# Fitting an antibody to an excisionase family protein

An arginine on a loop between helices was the most distinctive residue of the binding site on this target, an excisionase family DNA binding protein from Nonomuraea. The binder was an antibody Fv. All structures and outcomes here were computed, and none was tested experimentally.

Target sequence: MTIEKLGDKLFATVPEVSRILRADERTIRKAIGEGQIPATKVGAIHRVPVAWLRGQALLNAPDIEVEVISSAA

Starting antibody: VH: QVQLVQSGAEVKKPGASVKVSCKASGYNFNRYDISWVRQAPGQGIEWMGWINPLLRLKNYAQKVQGRVTMTTDRSTSTAYMDLRSLRSDDTAVYYCARGPTGLFPVPPDEWGMDVWGQGTTVTVSS VL: DVVMTQSPLSLPVTLGQPASISCRSSQSLVDDDGDTYLNWFQQRPGQSPRRLIYKASNRSSGVPDRFSGSGSGTDFTLKISRVEAEDVGFYYCMQDYGIPLTFGGGTKVEIK

The predicted pose of the binder on its target:
Amino acid sequence: MTIEKLGDKLFATVPEVSRILRADERTIRKAIGEGQIPATKVGAIHRVPVAWLRGQALLNAPDIEVEVISSAA
Amino acid sequence: QVQLVQSGAEVKKPGASVKVSCKASGYNFNRYDISWVRQAPGQGIEWMGWINPLLRLKNYAQKVQGRVTMTTDRSTSTAYMDLRSLRSDDTAVYYCARGPTGLFPVPPDEWGMDVWGQGTTVTVSS
Amino acid sequence: DVVMTQSPLSLPVTLGQPASISCRSSQSLVDDDGDTYLNWFQQRPGQSPRRLIYKASNRSSGVPDRFSGSGSGTDFTLKISRVEAEDVGFYYCMQDYGIPLTFGGGTKVEIK
Repeated sequence: MTIEKLGDKLFATVPEVSRILRADERTIRKAIGEGQIPATKVGAIHRVPVAWLRGQALLNAPDIEVEVISSAA
Repeated sequence: QVQLVQSGAEVKKPGASVKVSCKASGYNFNRYDISWVRQAPGQGIEWMGWINPLLRLKNYAQKVQGRVTMTTDRSTSTAYMDLRSLRSDDTAVYYCARGPTGLFPVPPDEWGMDVWGQGTTVTVSS
Repeated sequence: DVVMTQSPLSLPVTLGQPASISCRSSQSLVDDDGDTYLNWFQQRPGQSPRRLIYKASNRSSGVPDRFSGSGSGTDFTLKISRVEAEDVGFYYCMQDYGIPLTFGGGTKVEIK
């Protein structure tokens, strides 16, 4: 999945961010909880600003690192 | 031309560590992930994980979780894979391969691990 | 995890004859835009893997046209229309639809 697939959406879901960044959903949720990825929570759903994702594509890498465990095989 | 060049072969004893390097050239290092895979003698290919140089996001396969660290040095366009607490069943050829992210538009033919390193043989024996 | 199942495990072929390798995924590899995230690799003896096919059916640059990929959804095929001596080695399918990336078990192609 590429960021262009988000079109004019203002927010992306965790599954969408996971496919764009190629990191599993557990990693994305951990990064949200640690403040590396901004999100607003509406009920059980995290909402990640698409503008932030587009800004990451235009900038040098952030200083934050996140370590990920792949799901069980 | 796009190229991934890996460090030389290693012979290690059980319990030691190995650090394999993968130097990229001919493309924008920050726009692609680096995957690490391995292939034990006479066996298939096993994905170990990947690292995103731009965001430094990392995904490790469960089988190596807790023993592997993947890092990058953007100033030298080099990725590293450090495998600790080596066992005899870690004997394999280790490869790096690049893959695109969804953050950048890339040509379709750059999906699917289009470029691989030459491989690094790691032998773990007592 | 997406399980990739290859068959046959061993494929002895006669020079100049066709060869066919099957790969099946445990879930669809097709995204909403119709792209299929299935790739084929060749590994000649003593060499690193080389991508032959990307997105199920597209030949990589420099790959001979005797190689073709087909299929969609969960069932995929790599065909070699006329096997040459240089085609000996292992062939792997791989999905990059989801994390973790997963490979088929491989198919050994050899000349009989």

Heavy and light chain residues carry the prefixes H: and L:, numbered sequentially along each chain, and target residues have no prefix. The arginine, R22, initially met H:D33, H:W50, H:P100 and L:I99. Each trial was compared with the parent sequence, the best design up to that point.

## Trial 1

The mutation was N to Y at position H:59 in CDR-H2, where the asparagine hydrogen-bonded to T27. The design ranked far worse and was discarded. No reliable binding pose emerged, perhaps because this spot suited a compact polar group and could not accommodate a ring.

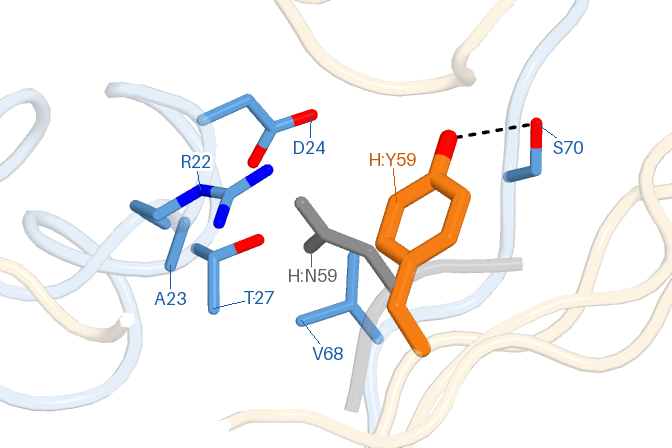
N to Y at position H:59 near A23, D24 and T27, with the old side chain gray, the new one orange and target residues blue. Throughout, dashed lines are the polar contacts of just the one model drawn; the description keeps to bonds found in a majority of the models.

## Trial 2

W became Q at position H:50 in CDR-H2. The tryptophan had rested against R22 and hydrogen-bonded to its backbone. The modelled interface improved, making this the parent sequence. Glutamine kept the bond, and the backbone of L:D96 gained one to R22. The slimmer side chain may have let the arginine settle between the chains.

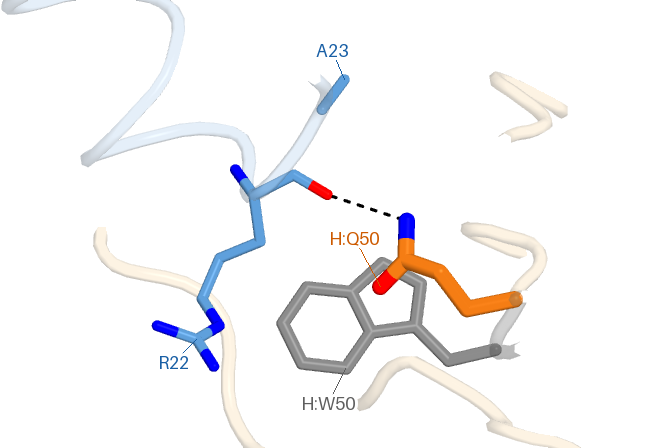
W to Q at position H:50, beside R22 and A23.

## Trial 3

This trial combined N to F at position H:30, L to V at H:55 and L to M at H:103. H:N30 had grazed N60, H:L55 had touched L21 and bonded to Q36 through its backbone, and H:L103 had lain against I20, L21 and L53.

The design ranked better and was carried forward. Phenylalanine covered N60 and A61, valine added Q56, and methionine extended its reach to I3 and A57. Fuller coverage of this largely hydrophobic surface probably helped, although no mutation was isolated.

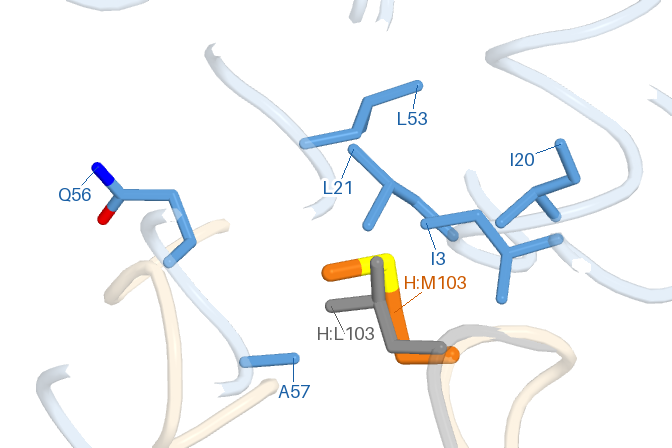
L to M at position H:103, among I3, I20, L21, L53 and A57.

## Trial 4

The mutations were F to N at position H:30, R to K at H:31 and D to E at L:96. H:F30 had covered N60 and A61, H:R31 had touched D63 and bonded to its backbone, and the L:D96 backbone had bonded to R22.

Binding was predicted to weaken sharply, so the parent sequence stayed. Glutamate formed a salt bridge with R22, but asparagine only brushed N60 and lysine traded D63 for P62. The looser hold of CDR-H1 may have outweighed the new charge pair.

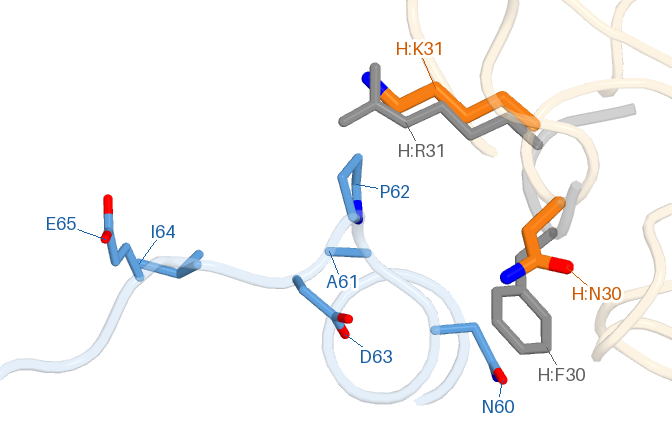
R to K at position H:31 and F to N at H:30, near target residues N60 through E65.

## Trial 5

F to Q at position H:30 replaced the ring over N60 and A61, while I to D at L:99 replaced a nonpolar contact with R22. The ranking was essentially unchanged, and neither mutation was kept. Glutamine bonded to the N60 backbone and aspartate formed a salt bridge with R22, but H:N59 lost its backbone partners at R22 and D24. Gains and losses may have cancelled.

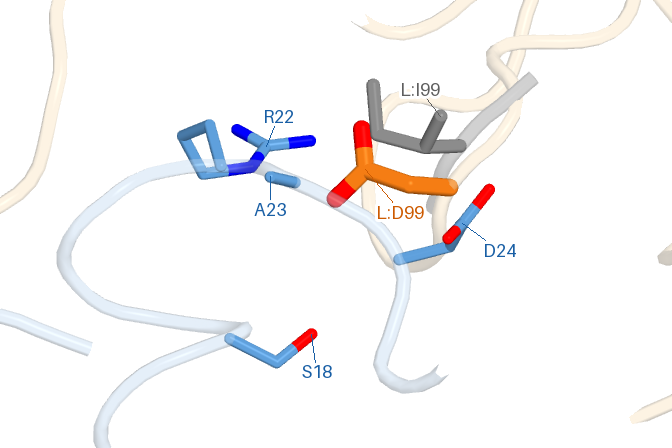
I to D at position L:99, near R22, A23 and D24.

## Trial 6

K to A at position H:58 accompanied P to N at H:105. The old residues had only skimmed T27 and E4, respectively. The design ranked better and became the parent sequence. Both replacements remained marginal to the interface, and some neighbouring contacts disappeared, so the contacts did not explain the gain.

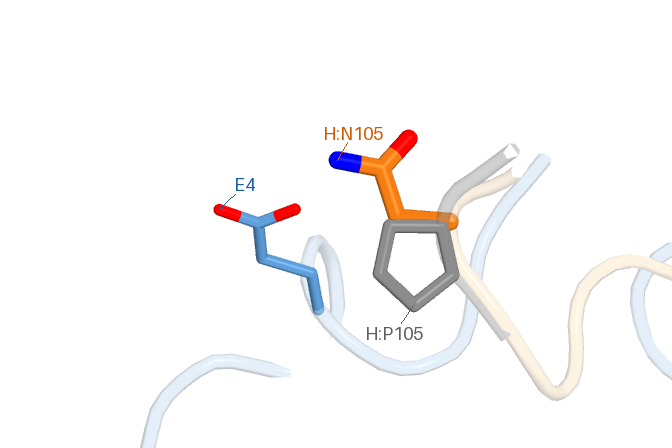
P to N at position H:105, near E4.

## Trial 7

Here F to N at position H:30 and D to E at L:96 were joined by D to V at H:33. H:F30 had touched N60, the L:D96 backbone had bonded to R22, and H:D33 by now scarcely reached L21 and R22.

The modelled interface improved, and the mutations were retained. Asparagine bonded to the N60 backbone, glutamate added a salt bridge with R22, and valine made no lasting contact. H:N28, H:N59 and H:R74 also gained hydrogen bonds. Unlike trial 4, this design kept H:R31 and removed an acid near R22. Either difference might have mattered, as might the intervening change of parent sequence.

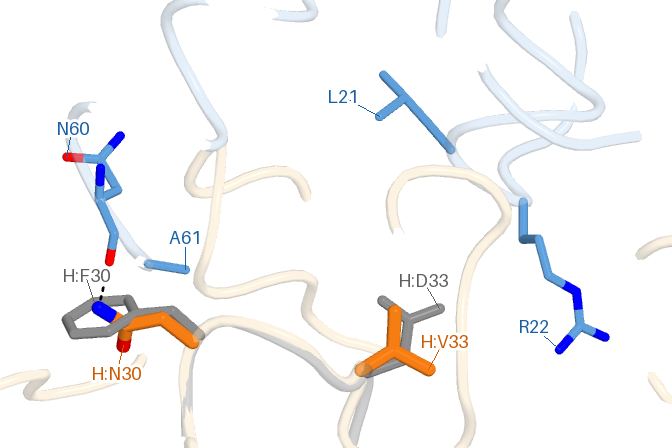
F to N at position H:30 and D to V at H:33, with L21, R22, N60 and A61.

## Trial 8

The mutations were R to I at position H:31, Q to W at H:50 and E to N at L:96. H:R31 had bonded to the A61 backbone and paired with D63, H:Q50 had bonded to the R22 backbone, and L:E96 had paired with the R22 side chain.

This variant ranked far worse and was dropped. Isoleucine touched I64, while tryptophan and asparagine retained hydrogen bonds to R22. The loss of the salt bridges probably hurt, and trial 2 had already favored glutamine over tryptophan.

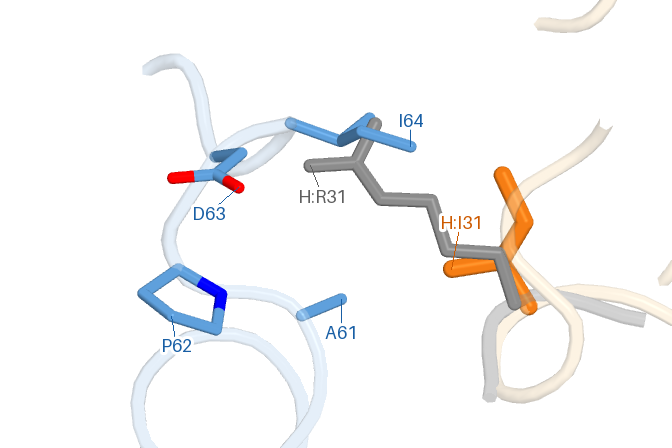
R to I at position H:31, near A61, P62, D63 and I64.

## Trial 9

G became I at position H:102 in CDR-H3, where the glycine backbone had hydrogen-bonded to the backbones of I3 and I20. The modelled interface deteriorated greatly, and glycine stayed. Isoleucine touched T2 but lost those bonds, and the salt bridge from H:R31 to D63 also vanished. A side chain here probably obstructed the loop's close approach.

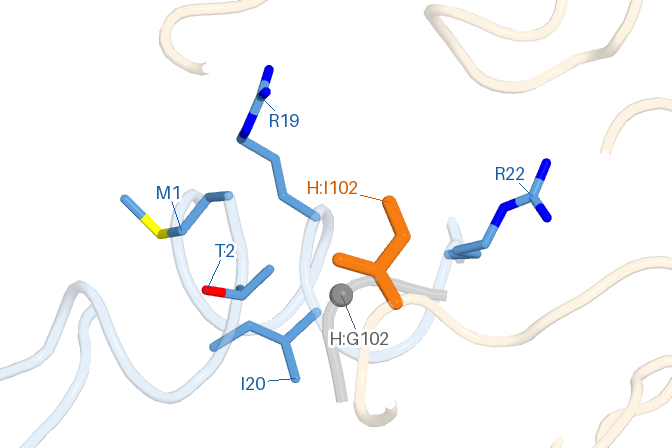
G to I at position H:102, near M1, T2, I20 and R22.

## Trial 10

N to K at position H:59 was paired with G to V at H:102. H:N59 had touched A23 and bonded to D24 and T27, while H:G102 had bonded to I3 and I20. The design ranked far below the parent sequence and was set aside. No dependable pose was found. Either larger residue could have disrupted a close fit.

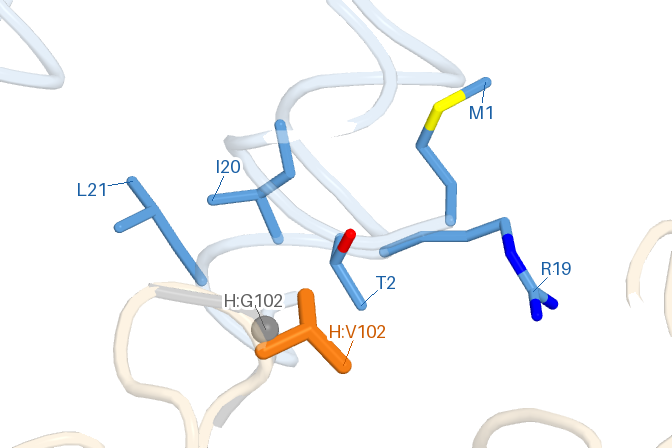
G to V at position H:102, near M1, T2, R19, I20 and L21.

## Trial 11

This trial made R to I at position H:31, L to N at H:57 and G to F at H:102. The old residues had engaged A61 and D63, T27, and the I3 and I20 backbones, respectively.

Predicted binding weakened, and the mutations were not kept. The pose shifted, with isoleucine against A57 and asparagine touching K30 and bonding to E34. Phenylalanine preserved the backbone bonds, but CDR-H1 lost its bonds to N60 through D63, a plausible part of the cost.

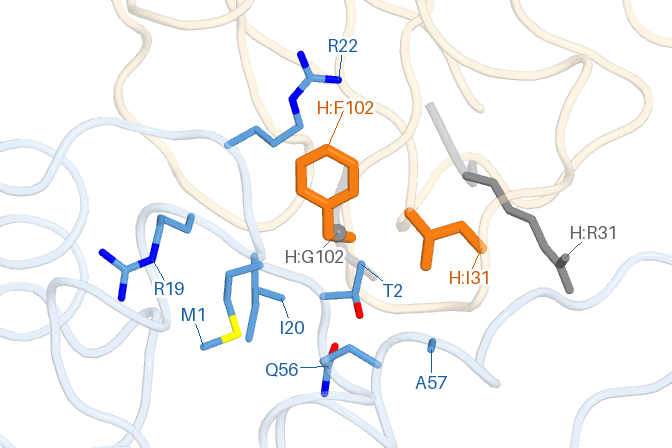
G to F at position H:102 and R to I at H:31, with T2, I20, R22 and A57.

## Trial 12

The mutations were N to S at position H:59, D to Y at L:33 and I to K at L:99. H:N59 had bonded to D24 and T27, L:D33 had formed a salt bridge with K5, and L:I99 had lain along R22, A23 and D24.

Ranking far worse, the design was discarded. Serine and lysine reached only D24, tyrosine touched M1 and K5 without a charge pair, and H:R31 lost D63. The damage may have been cumulative.

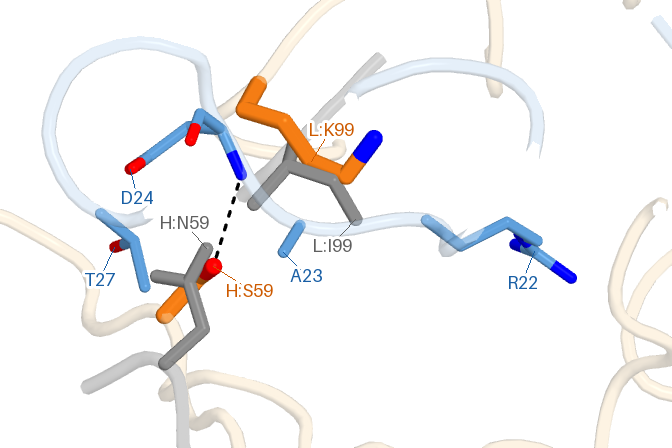
N to S at position H:59 and I to K at L:99, near R22, A23, D24 and T27.

## Trial 13

G to F at position H:102, the backbone partner of I3 and I20, was now tested alone. The modelled interface deteriorated, leaving the parent sequence in place. Phenylalanine kept the backbone bonds and touched M1, T2, I20 and R22, while H:W111 lost contact with R22. Even with those bonds intact, a side chain apparently crowded the site.

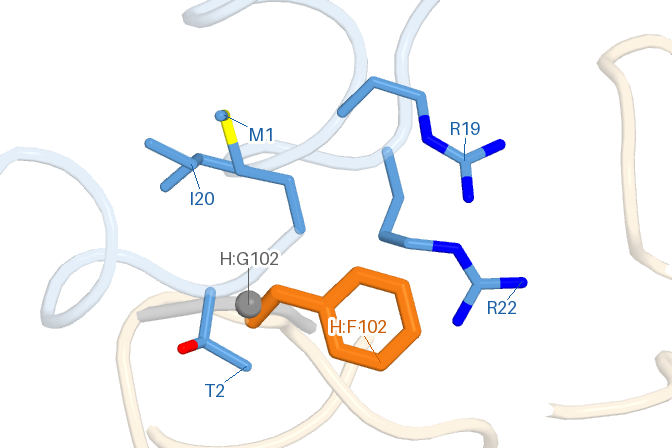
G to F at position H:102, among M1, T2, R19, I20 and R22.

## Trial 14

Q to R at position H:50 came with N to M at H:52 and G to N at H:102. H:Q50 had bonded to the R22 backbone, H:N52 had brushed L21, and H:G102 had bonded to I3 and I20.

A large loss of binding was predicted, and none was retained. The existing hydrogen bonds survived, methionine rested on L21, and asparagine added bonds to the M1 and R19 backbones. However, the new arginine sat close to R22, so repulsion may have compounded the loss of glycine.

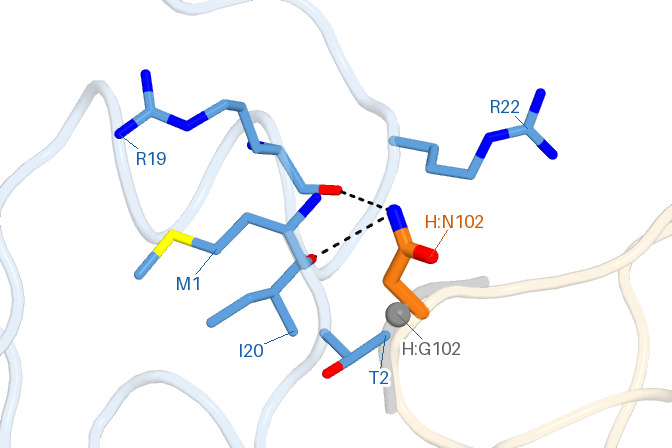
G to N at position H:102, among M1, T2, R19, I20 and R22.

## Trial 15

N to D at position H:30 was combined with I to K at L:99. H:N30 had bonded to the N60 backbone and touched A61, while L:I99 had spanned R22 to D24. The design ranked far worse and was not adopted. Aspartate bonded to N60, but CDR-H1 lost its bonds to A61, P62 and D63, and lysine brought positive charge near R22. Either effect could have contributed.

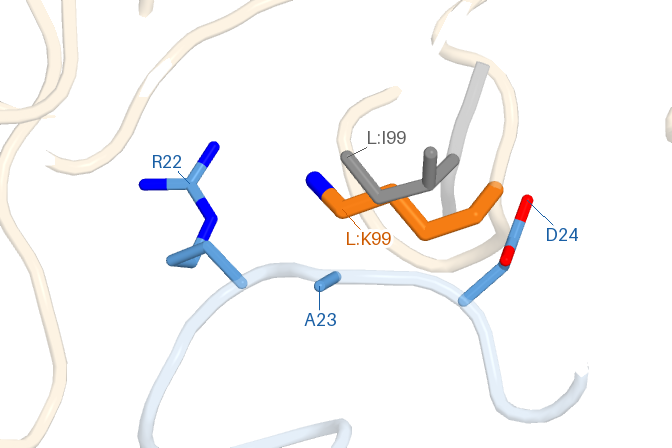
I to K at position L:99, beside R22, A23 and D24.

## The final design and what the target favored

The best design came from trial 7. It ranked far better than the start, with a confidently predicted interface. It retained V at H:33, Q at H:50, V at H:55, A at H:58, M at H:103, N at H:105 and E at L:96.

Final antibody: VH: QVQLVQSGAEVKKPGASVKVSCKASGYNFNRYVISWVRQAPGQGIEWMGQINPLVRLANYAQKVQGRVTMTTDRSTSTAYMDLRSLRSDDTAVYYCARGPTGMFNVPPDEWGMDVWGQGTTVTVSS VL: DVVMTQSPLSLPVTLGQPASISCRSSQSLVDDDGDTYLNWFQQRPGQSPRRLIYKASNRSSGVPDRFSGSGSGTDFTLKISRVEAEDVGFYYCMQEYGIPLTFGGGTKVEIK

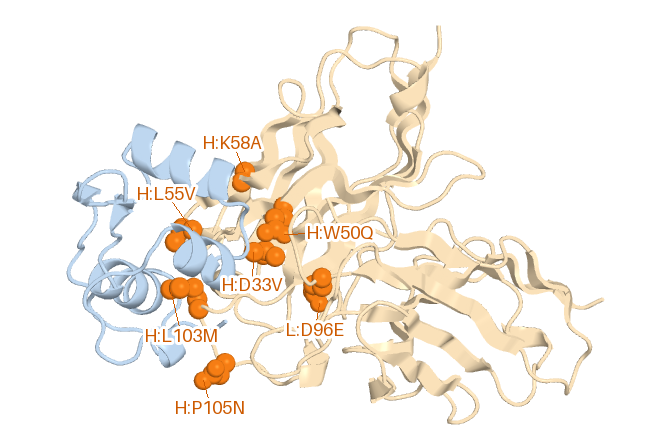
The final complex, with the target pale blue, the binder pale orange and side chains that differ from the start as orange spheres.

Around R22, the predictions favored a slim, neutral hydrogen-bonding side chain at H:50 and a glutamate at L:96, with H:W111 and L:I99 alongside. Nearby, they favored the compact amide of H:N59 for bonding to D24 and T27. In CDR-H3, glycine at H:102 lay backbone to backbone with I3 and I20, and nonpolar H:M103, H:F104 and H:V55 in CDR-H2 covered the hydrophobic surface around L21, L53 and A57. At the edges, the best design paired H:R31 with D63 and L:D33 with K5, and bonded H:N30 to N60, although these choices were never tested singly.

The predictions argued most directly against a side chain at H:102 and bulky residues at H:50 or H:59. Combined mutations also suggested avoiding added positive charge beside R22 and the loss of arginine at H:31.